Designing a minibinder against a SpoIIAA family protein

Our target is a SpoIIAA family protein from Reinekea, or possibly one domain of it: MSQAEGAMSDVTVVVLPPRFDFQHHVVFTASYENFIANPTSSTLQLNFAQVTYLDTSALGMLMLLAKKNSASNASAGLVIVGAFGSCREMLEIANMSSYFDIR

Our starting design is a helical minibinder of 92 residues: DDDDEVNDIANEVIKKLSKIFQDEEYKRFKEDFDKDIPPEKGIDEEEDTKAFKEALENIMKTIAKRVRKKFKNGGSREDIEKYFNKLIAPFQ

Computed backbone of the complex, before any changes:
């Protein structure tokens, strides 16, 4: 049993790339799809700490995650951490705080 | 009568913003979606498209609301234009 943080935690973490746009759509969907179908934790956390570029297509990908999560039986908590600068502003303008707990 | 003119100006700015984002962002979204990104099998085009459209609508609604609030707080037309440009800058 690992003693590392997150090993047995109530959080599943997805780390996003420095450039988060529609080119990442397939990989991003794959990163959360199994979690939504079979949650291993109560919370899915998206780590934006490396993200320096975000576009409107990426905001749509986040909206799609929120909709799929809401339609699932588990409806896990959704959390965004580490967003900064213009990326943080884009998330707020797109009203992502209605779907994600943006810390 | 100044209140009516401010409301007209605010509505015109919001209308332009809604058209700009809807036209330009929809075009970009459709081009990205239609490129060599393999579609997921099944019904993903309709459901995915609804999610992307809703995200764009949220952006436009938020910007329109903030611009209208700036007008209500007495911003000049020059102030409003600078504020609008500030709000859209992250999306450009």
């Amino acid at each position: 049993m690992s003693q590392a943080e997150g090993a047995m935690s109530d959080v599943t973490v997805v780390v996003l790339p420095p450039r988060f746009d529609f080119q990442h759509h397939v990989v991003f969907t794959a990163s959360y799809e199994n979690f939504i179908a079979n949650p291993t934790s109560s919370t899915l956390q998206l780590n934006f700490a490396q993200v320096t570029y975000l576009d409107t297509s990426a905001l749509g990908m986040l909206m799609l995650l929120a909709k799929k999560n809401s339609a699932s039986n588990a409806s896990a908590g959704l959390v965004i951490v580490g967003a900064f600068g213009s990326c943080r502003e884009m998330l707020e303008i797109a009203n992502m705080s209605s779907y994600f707990d943006i810390r | 009568d100044d209140d009516d003119e401010v409301n007209d100006i605010a509505n015109e700015v919001i209308k332009k913003l809604s058209k700009i984002f809807q036209d330009e962002e929809y075009k970009r979204f459709k081009e990205d979606f239609d490129k060599d990104i393999p579609p997921e099998k099944g019904i993903d085009e309709e459901e995915d498209t609804k999610a992307f459209k809703e995200a764009l609508e949220n952006i436009m609604k938020t910007i329109a609301k903030r611009v209208r609030k700036k007008f209500k707080n007495g911003g000049s037309r020059e102030d409003i234009e600078k504020y609008f440009n500030k709000l859209i800058a992250p999306f450009q």

Let's look at the site. The binder's second helix lies along target Met63, Leu64 and Lys67 and continues to Ile93 and Ala94. Its third helix reaches target Leu59 and Met90, while its first meets target Thr56 and a loop residue, Phe22. All the structures and binding effects here are computed, and none has been measured. Each step mutates the baseline, the best design so far, and the mutated residues are always the binder's.

1. We begin with Ala51 to Arg and Glu54 to Ala, in the second helix. Ala51 rests against target Met63, Leu64 and Lys67, while Glu54 touches target Met63, forms a salt bridge with Lys67 and hydrogen bonds to Tyr99. The pair is predicted to bind far worse and is discarded. The binder cannot be placed reliably, so we have no new contacts to read. Plausibly a bulky cation fits poorly beside target Lys67, the lost salt bridge matters, or both.

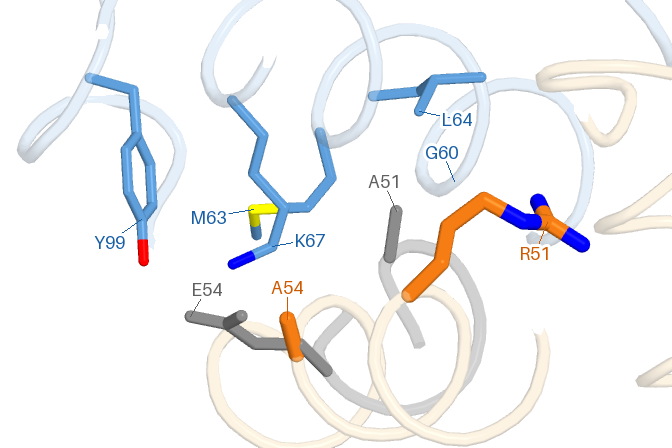
Ala51 to Arg and Glu54 to Ala are laid onto the earlier pose near target Met63, Leu64, Lys67 and Tyr99, with old side chains gray, new ones orange and target residues blue. The close-ups each come from a single predicted structure, whose polar contacts are dashed; a bond that most other predictions lack is treated as absent in the text.

2. Next is Asp32 to Leu, where the first helix touches target Phe22. Predicted binding is reduced, so Asp32 stays. Leucine still meets the same ring, and although it looks like a natural hydrophobic partner, the contacts do not explain the loss.

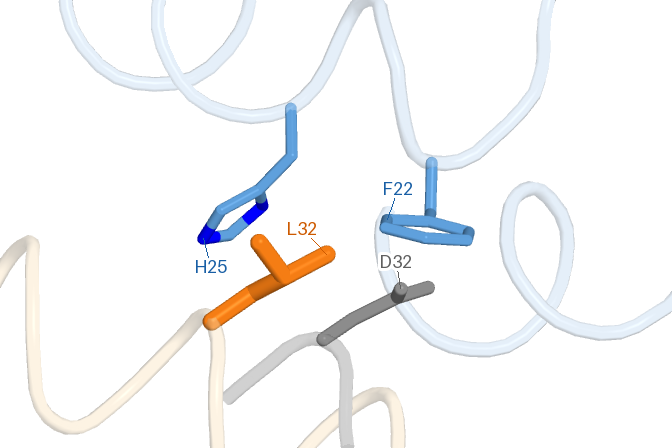
Asp32 to Leu is shown near target Phe22 and His25, with the old binder laid onto the new pose.

3. Now Asp32 to Ala comes with Phe52 to Met. Asp32 touches target Phe22, and Phe52, in the second helix, grazes target Ser57 and Gly60. This variant comes out behind in the prediction and is dropped. Ala32 has no stable contact, Met52 lies against target Thr56 and Ser57, and hydrogen bonds to target Tyr99 and Ala94 disappear. The second helix may have shifted, but we cannot blame either mutation alone.

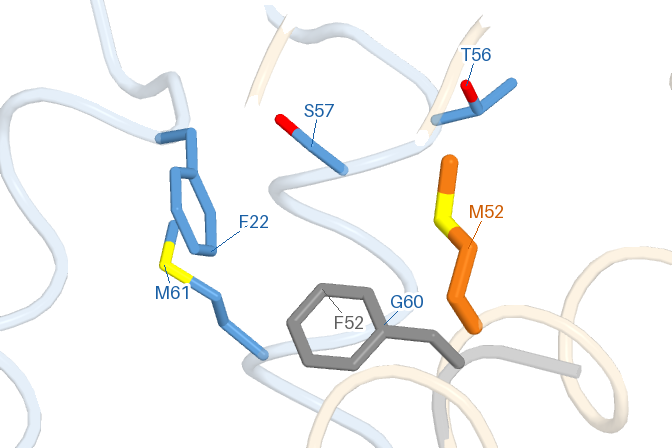
Phe52 to Met is shown with target Phe22, Thr56, Ser57, Gly60 and Met61.

4. We try Glu40 to Gln and Leu56 to Ala. Glu40 sits in a loop without a lasting target contact, and Leu56, in the second helix, just brushes target Thr56. The design is predicted to bind more weakly, and the baseline stands. Neither new residue engages the target, and hydrogen bonds from binder Glu25 and Asn58 are lost. Perhaps the leucine helps hold the binder's helices in position.

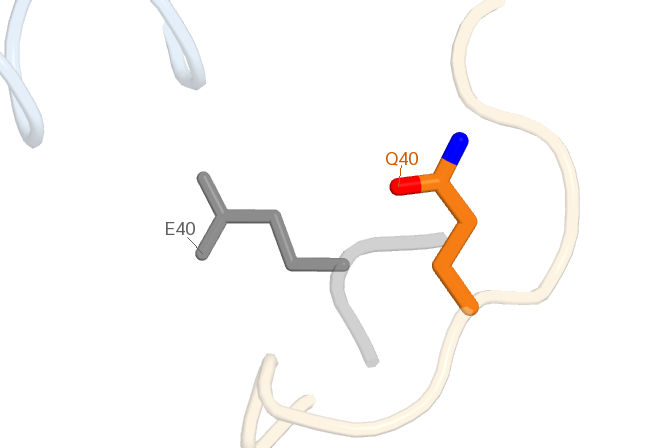
Glu40 to Gln is shown with the old binder laid onto the new pose and no target residue close enough to draw.

5. Consider Asp48 to Tyr, in the second helix, where the aspartate touches only target Leu64. Predicted binding is greatly improved, and this becomes the baseline. Tyr48 contacts target Phe22, Ser57, Gly60, Met61 and Leu64 and hydrogen bonds to the Ser57 backbone. Binder Ile43 also settles against target His25, Met61 and Leu64, while binder Asp32 leaves target Phe22. The likely reason is that an aromatic ring fills a largely nonpolar hollow that suits a short, charged side chain poorly.

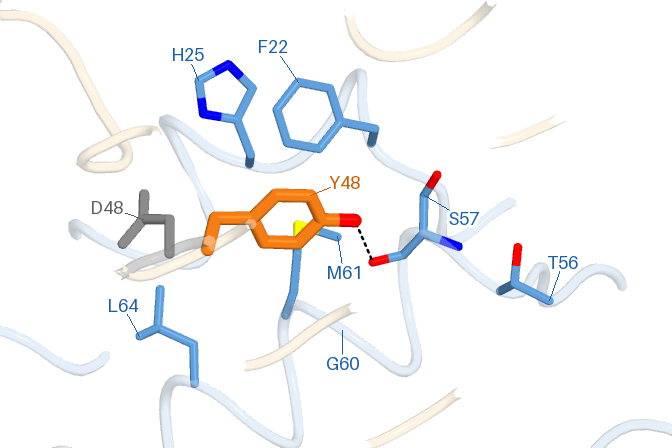
Asp48 to Tyr is shown among target Phe22, His25, Ser57, Gly60, Met61 and Leu64.

6. This step combines Ile37 to Ala with Arg66 to Ala. Loop residue Ile37 touches target Phe22 and His25, and Arg66, in the second helix, now only skims target Glu92 and Ile93. Predicted binding is essentially unchanged, so neither is kept. Neither alanine holds a target contact, which suggests that the old contacts contribute little here.

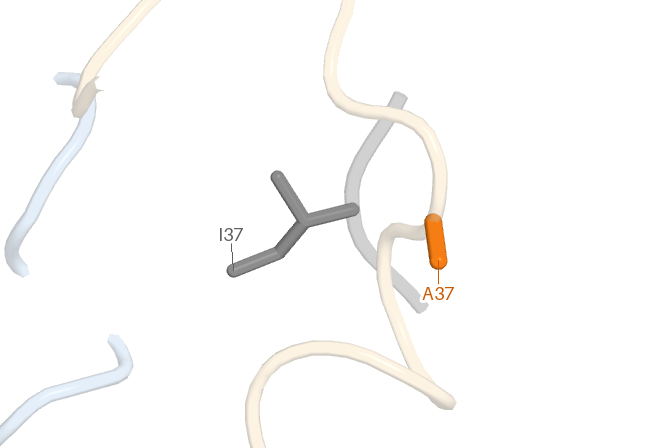
Ile37 to Ala is shown with the old binder laid onto the new pose and no target residue within drawing range.

7. Asn85 to Asp changes a third-helix residue with no persistent target contact. The mutation is predicted to be tolerated, with no gain to carry forward. Asp85 also stays clear of the target, so despite some contact shifts elsewhere, its charge probably has little to act on.

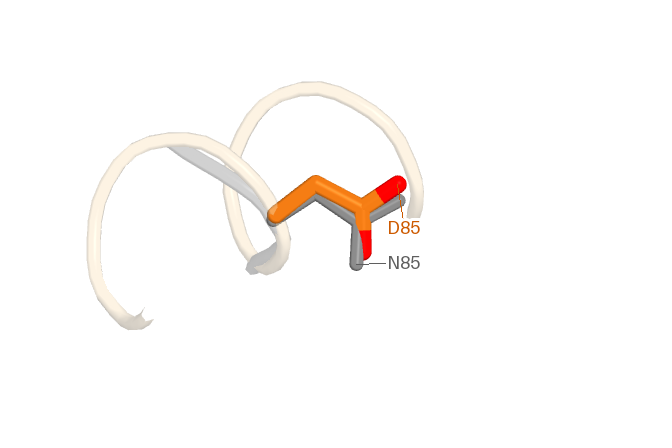
Asn85 to Asp is shown with no target residue near enough to draw.

8. Back in the second helix, we take Glu47 to Asp and Ala55 to Gly. Glu47 forms a salt bridge with target Lys68, and Ala55 touches target Leu59 and Met63. The variant comes out about level in the prediction, and the baseline stays. Asp47 only grazes target Leu64, and Gly55 scarcely reaches target Met63. The salt bridge appears dispensable, as exposed ones often are when water competes for the charges.

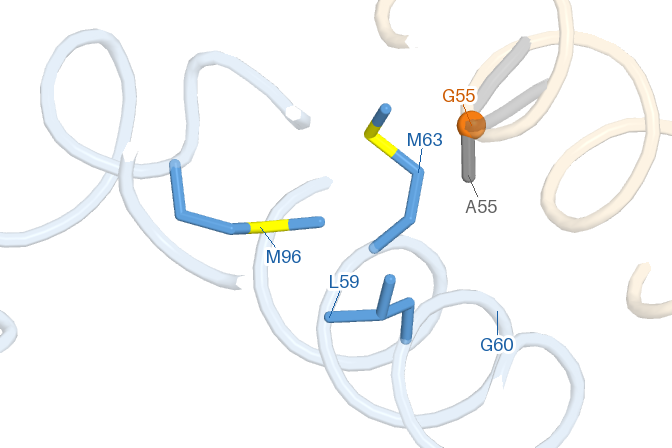
Ala55 to Gly is shown beside target Leu59, Gly60, Met63 and Met96.

9. Ile37 to Trp enlarges the loop residue that meets target Phe22 and His25. Predicted binding hardly moves, and tryptophan is not adopted. It finds no stable contact, so its extra surface presumably goes unused.

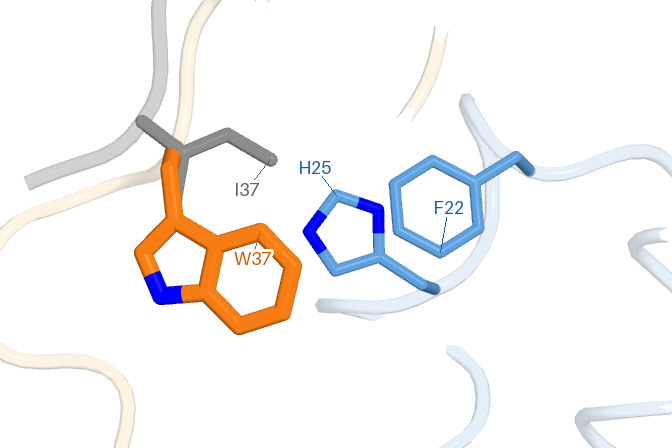
Ile37 to Trp is shown near target Phe22 and His25.

10. Here we pair Glu47 to Tyr with Tyr48 to Phe. Glu47 bridges to target Lys68, while Tyr48 fills its hollow and bonds to the target's Ser57 backbone. The pair is predicted to bind about as well as the baseline, which we retain. Tyr47 brushes target Leu64, and Phe48 contacts target Phe22, His25, Gly60, Met61 and Leu64 without the hydrogen bond. We can infer that the ring at position 48 matters more than its hydroxyl.

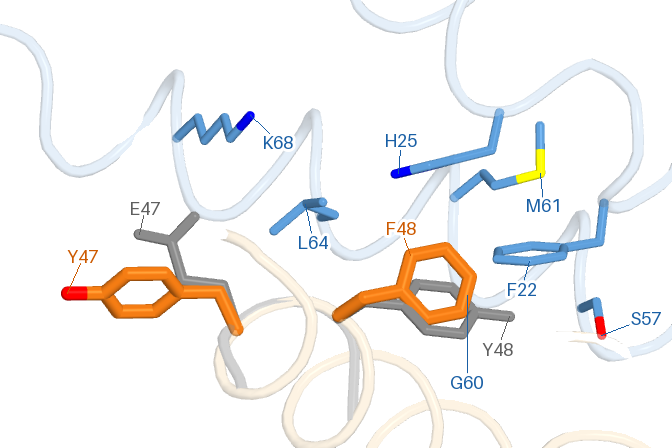
Glu47 to Tyr and Tyr48 to Phe are shown with target Phe22, Ser57, Met61, Leu64 and Lys68.

11. Next come Phe21 to Gln and Phe52 to Thr. Phe21, in the first helix, touches target Thr56, and Phe52 now rests on target Thr56 and Ser57. Together they are predicted to be damaging and are set aside. Gln21 still meets target Thr56, but Thr52 only skims the surface, and binder Arg28 gains salt bridges to target Asp21 and Asp55 while nearing Arg19. Lost aromatic packing is a plausible cause. Both variants replacing Phe52 have fallen behind, although each carries another mutation.

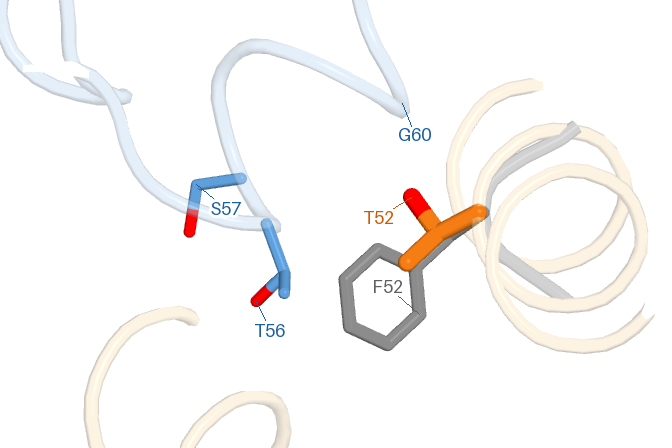
Phe52 to Thr is shown beside target Thr56, Ser57 and Gly60.

12. Phe29 to Trp alters a first-helix position with no regular target partner. Predicted binding is about the same, so Phe29 remains. Tryptophan finds no partner either, and the binder seems simply to accommodate the larger ring.

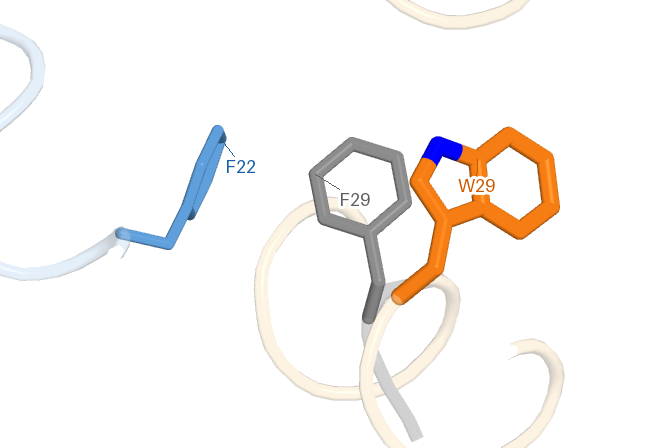
Phe29 to Trp is shown with target Phe22.

13. Now we have Ile37 to Leu and Asn58 to His. Ile37 touches target Phe22 and His25, while Asn58, in the second helix, contacts target Ala94 and Asn95 and bonds to the Ala94 backbone. The prediction is roughly a tie, and the baseline holds. Leu37 loses contact, and His58 keeps the same neighbors but bonds to target Tyr99 instead. One hydrogen bond may be standing in for the other.

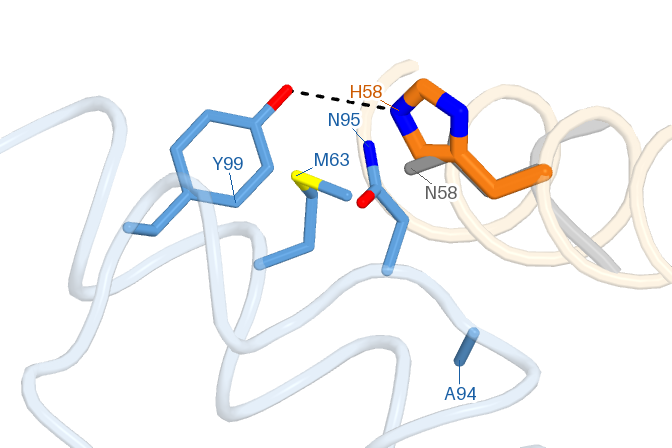
Asn58 to His is shown among target Met63, Ala94, Asn95 and Tyr99.

14. Ile59 to Arg changes a second-helix residue lying against target Ala94. It is predicted to bind worse, and we keep isoleucine. Arg59 hydrogen bonds to target Thr56 and reaches Leu59, Met90, Ile93 and Ala94, while binder Ile43 loses target Met61 and Leu64. Notice that the side chain touches more of the target without helping, probably because placing a charge among nonpolar groups costs more than those contacts return.

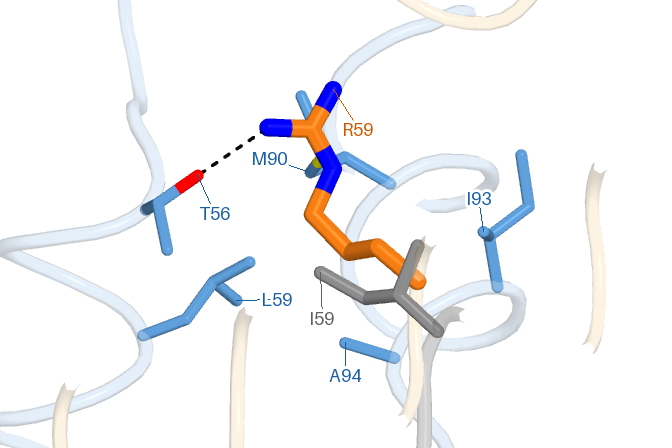
Ile59 to Arg is shown among target Thr56, Leu59, Met90, Ile93 and Ala94.

15. In the loop, we take Ile37 to Ala and Pro38 to Lys. Ile37 meets target Phe22 and His25, and Pro38 has no sustained contact. This pair comes out ahead in the prediction and becomes the baseline. Ala37 touches target Phe22, as binder Asp36 now does, and binder Arg28 bridges to target Asp55, though Lys38 has no stable partner. Removing proline may let the loop settle differently. That fits the neutral results of other Ile37 replacements, but Pro38 to Lys is never tested alone.

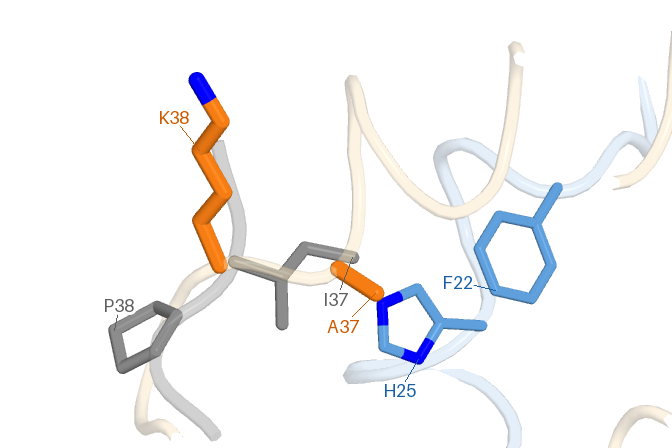
Ile37 to Ala and Pro38 to Lys are shown near target Phe22 and His25.

16. Lys35 to His changes a residue near the end of the first helix that does not engage the target. Predicted binding is effectively unchanged, and Lys35 stays. Histidine does not engage it either. The bridge from binder Glu47 to target Lys68 disappears, again suggesting that it matters little.

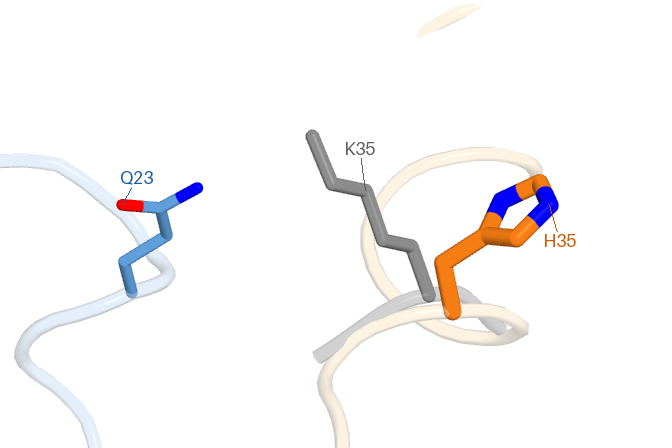
Lys35 to His is shown with target Gln23.

17. Also in the first helix, we try Glu25 to Gln and Asp36 to Tyr. Glu25 touches and hydrogen bonds to target Thr56, while Asp36 touches target Phe22 and bonds through its own backbone to target His25. The design is predicted to bind more tightly, so both mutations enter the baseline. Both hydrogen bonds survive, Tyr36 spreads across target Phe22 and Gln23, and binder Phe91 gains contact with target Leu59. Broader aromatic packing could explain the gain, though removing the negative charges may contribute too.

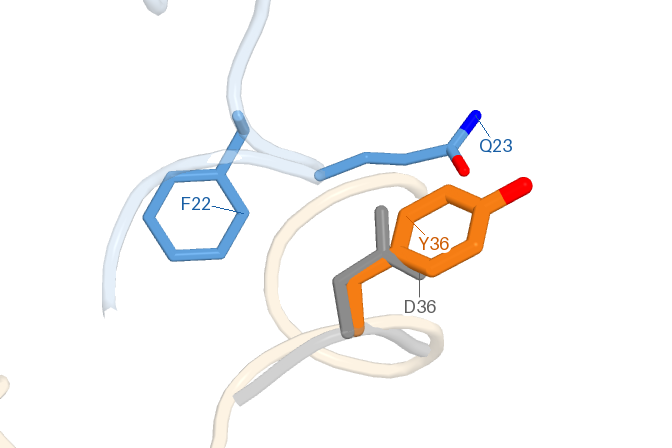
Asp36 to Tyr is shown beside target Phe22 and Gln23.

18. We turn to Tyr36 to Val and Leu87 to Gln. Tyr36 covers target Phe22 and Gln23, with its backbone bonded to target His25, and Leu87, in the third helix, brushes target Ile93. Predicted binding is reduced, and neither is retained. Val36 keeps the same neighbors but loses the hydrogen bond, and Gln87 only grazes target Glu89 and Ile93. A branched valine may distort the helix end, or glutamine may weaken the binder's own packing.

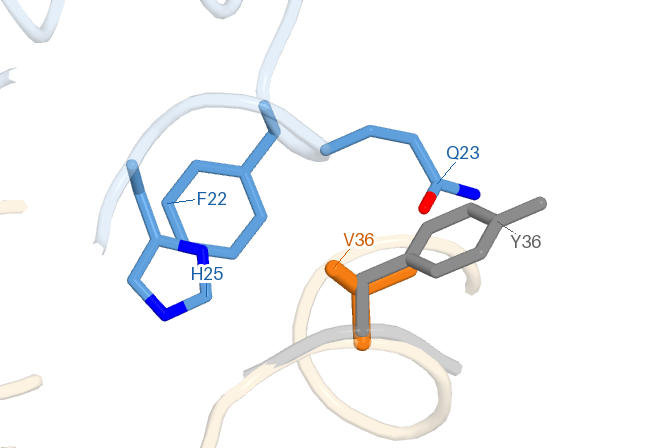
Tyr36 to Val is shown with target Phe22, Gln23 and His25.

19. Now take Phe33 to Asp and Tyr36 to Asp. Both first-helix rings contact target Phe22, and Tyr36 also engages target Gln23 and His25. The variant falls far behind in the prediction and is discarded. Neither aspartate holds a contact, and binder Gln25 loses its bond to target Thr56. Carboxylates are probably poor company for the target's phenyl ring. Earlier baselines accommodate Asp36, which casts suspicion on the loss of Phe33 without isolating it.

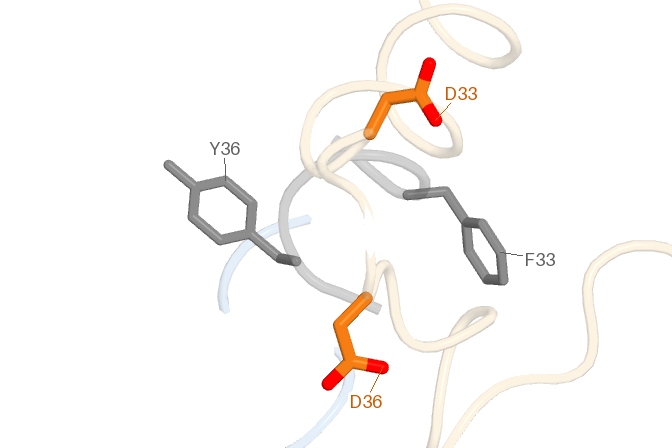
Phe33 to Asp and Tyr36 to Asp are shown with the old binder laid onto the new pose and no target residue close enough to draw.

The best design overall comes from step 17: DDDDEVNDIANEVIKKLSKIFQDEQYKRFKEDFDKYAKPEKGIDEEEYTKAFKEALENIMKTIAKRVRKKFKNGGSREDIEKYFNKLIAPFQ

It carries Glu25 to Gln, Asp36 to Tyr, Ile37 to Ala, Pro38 to Lys and Asp48 to Tyr. It is predicted to bind far better than the starting design, with a confidently modelled interface.

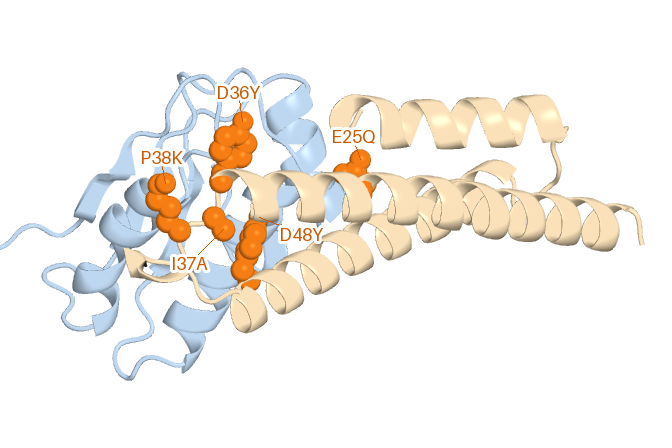
The final complex is shown with the target pale blue, the binder pale orange and the side chains that differ from the start as orange spheres.

So what does this target want? Most clearly, the predictions favor an aromatic ring at binder position 48, against target Phe22, Gly60 and Met61. Tyrosine serves, and phenylalanine appears tolerated. They also favor surrounding target Phe22 with binder Phe33, Tyr36 and a loop carrying Ala37 and Lys38, although that evidence comes from paired mutations.

Along the second helix, the favored design keeps a small Ala51 and an acidic Glu54 near target Met63 and Lys67, an aromatic Phe52 over target Thr56 and Ser57, and a hydrogen-bonding residue at 58. Hydrophobic binder residues Ile59, Ile63 and Phe91 cover the patch around target Ile93, though the latter two are untested.

The predictions argue against arginine at 59, leucine in place of Asp32, aspartates at both 33 and 36, and arginine at 51 together with the loss of Glu54. They show little reward for larger side chains that miss the target, or for the salt bridge to target Lys68.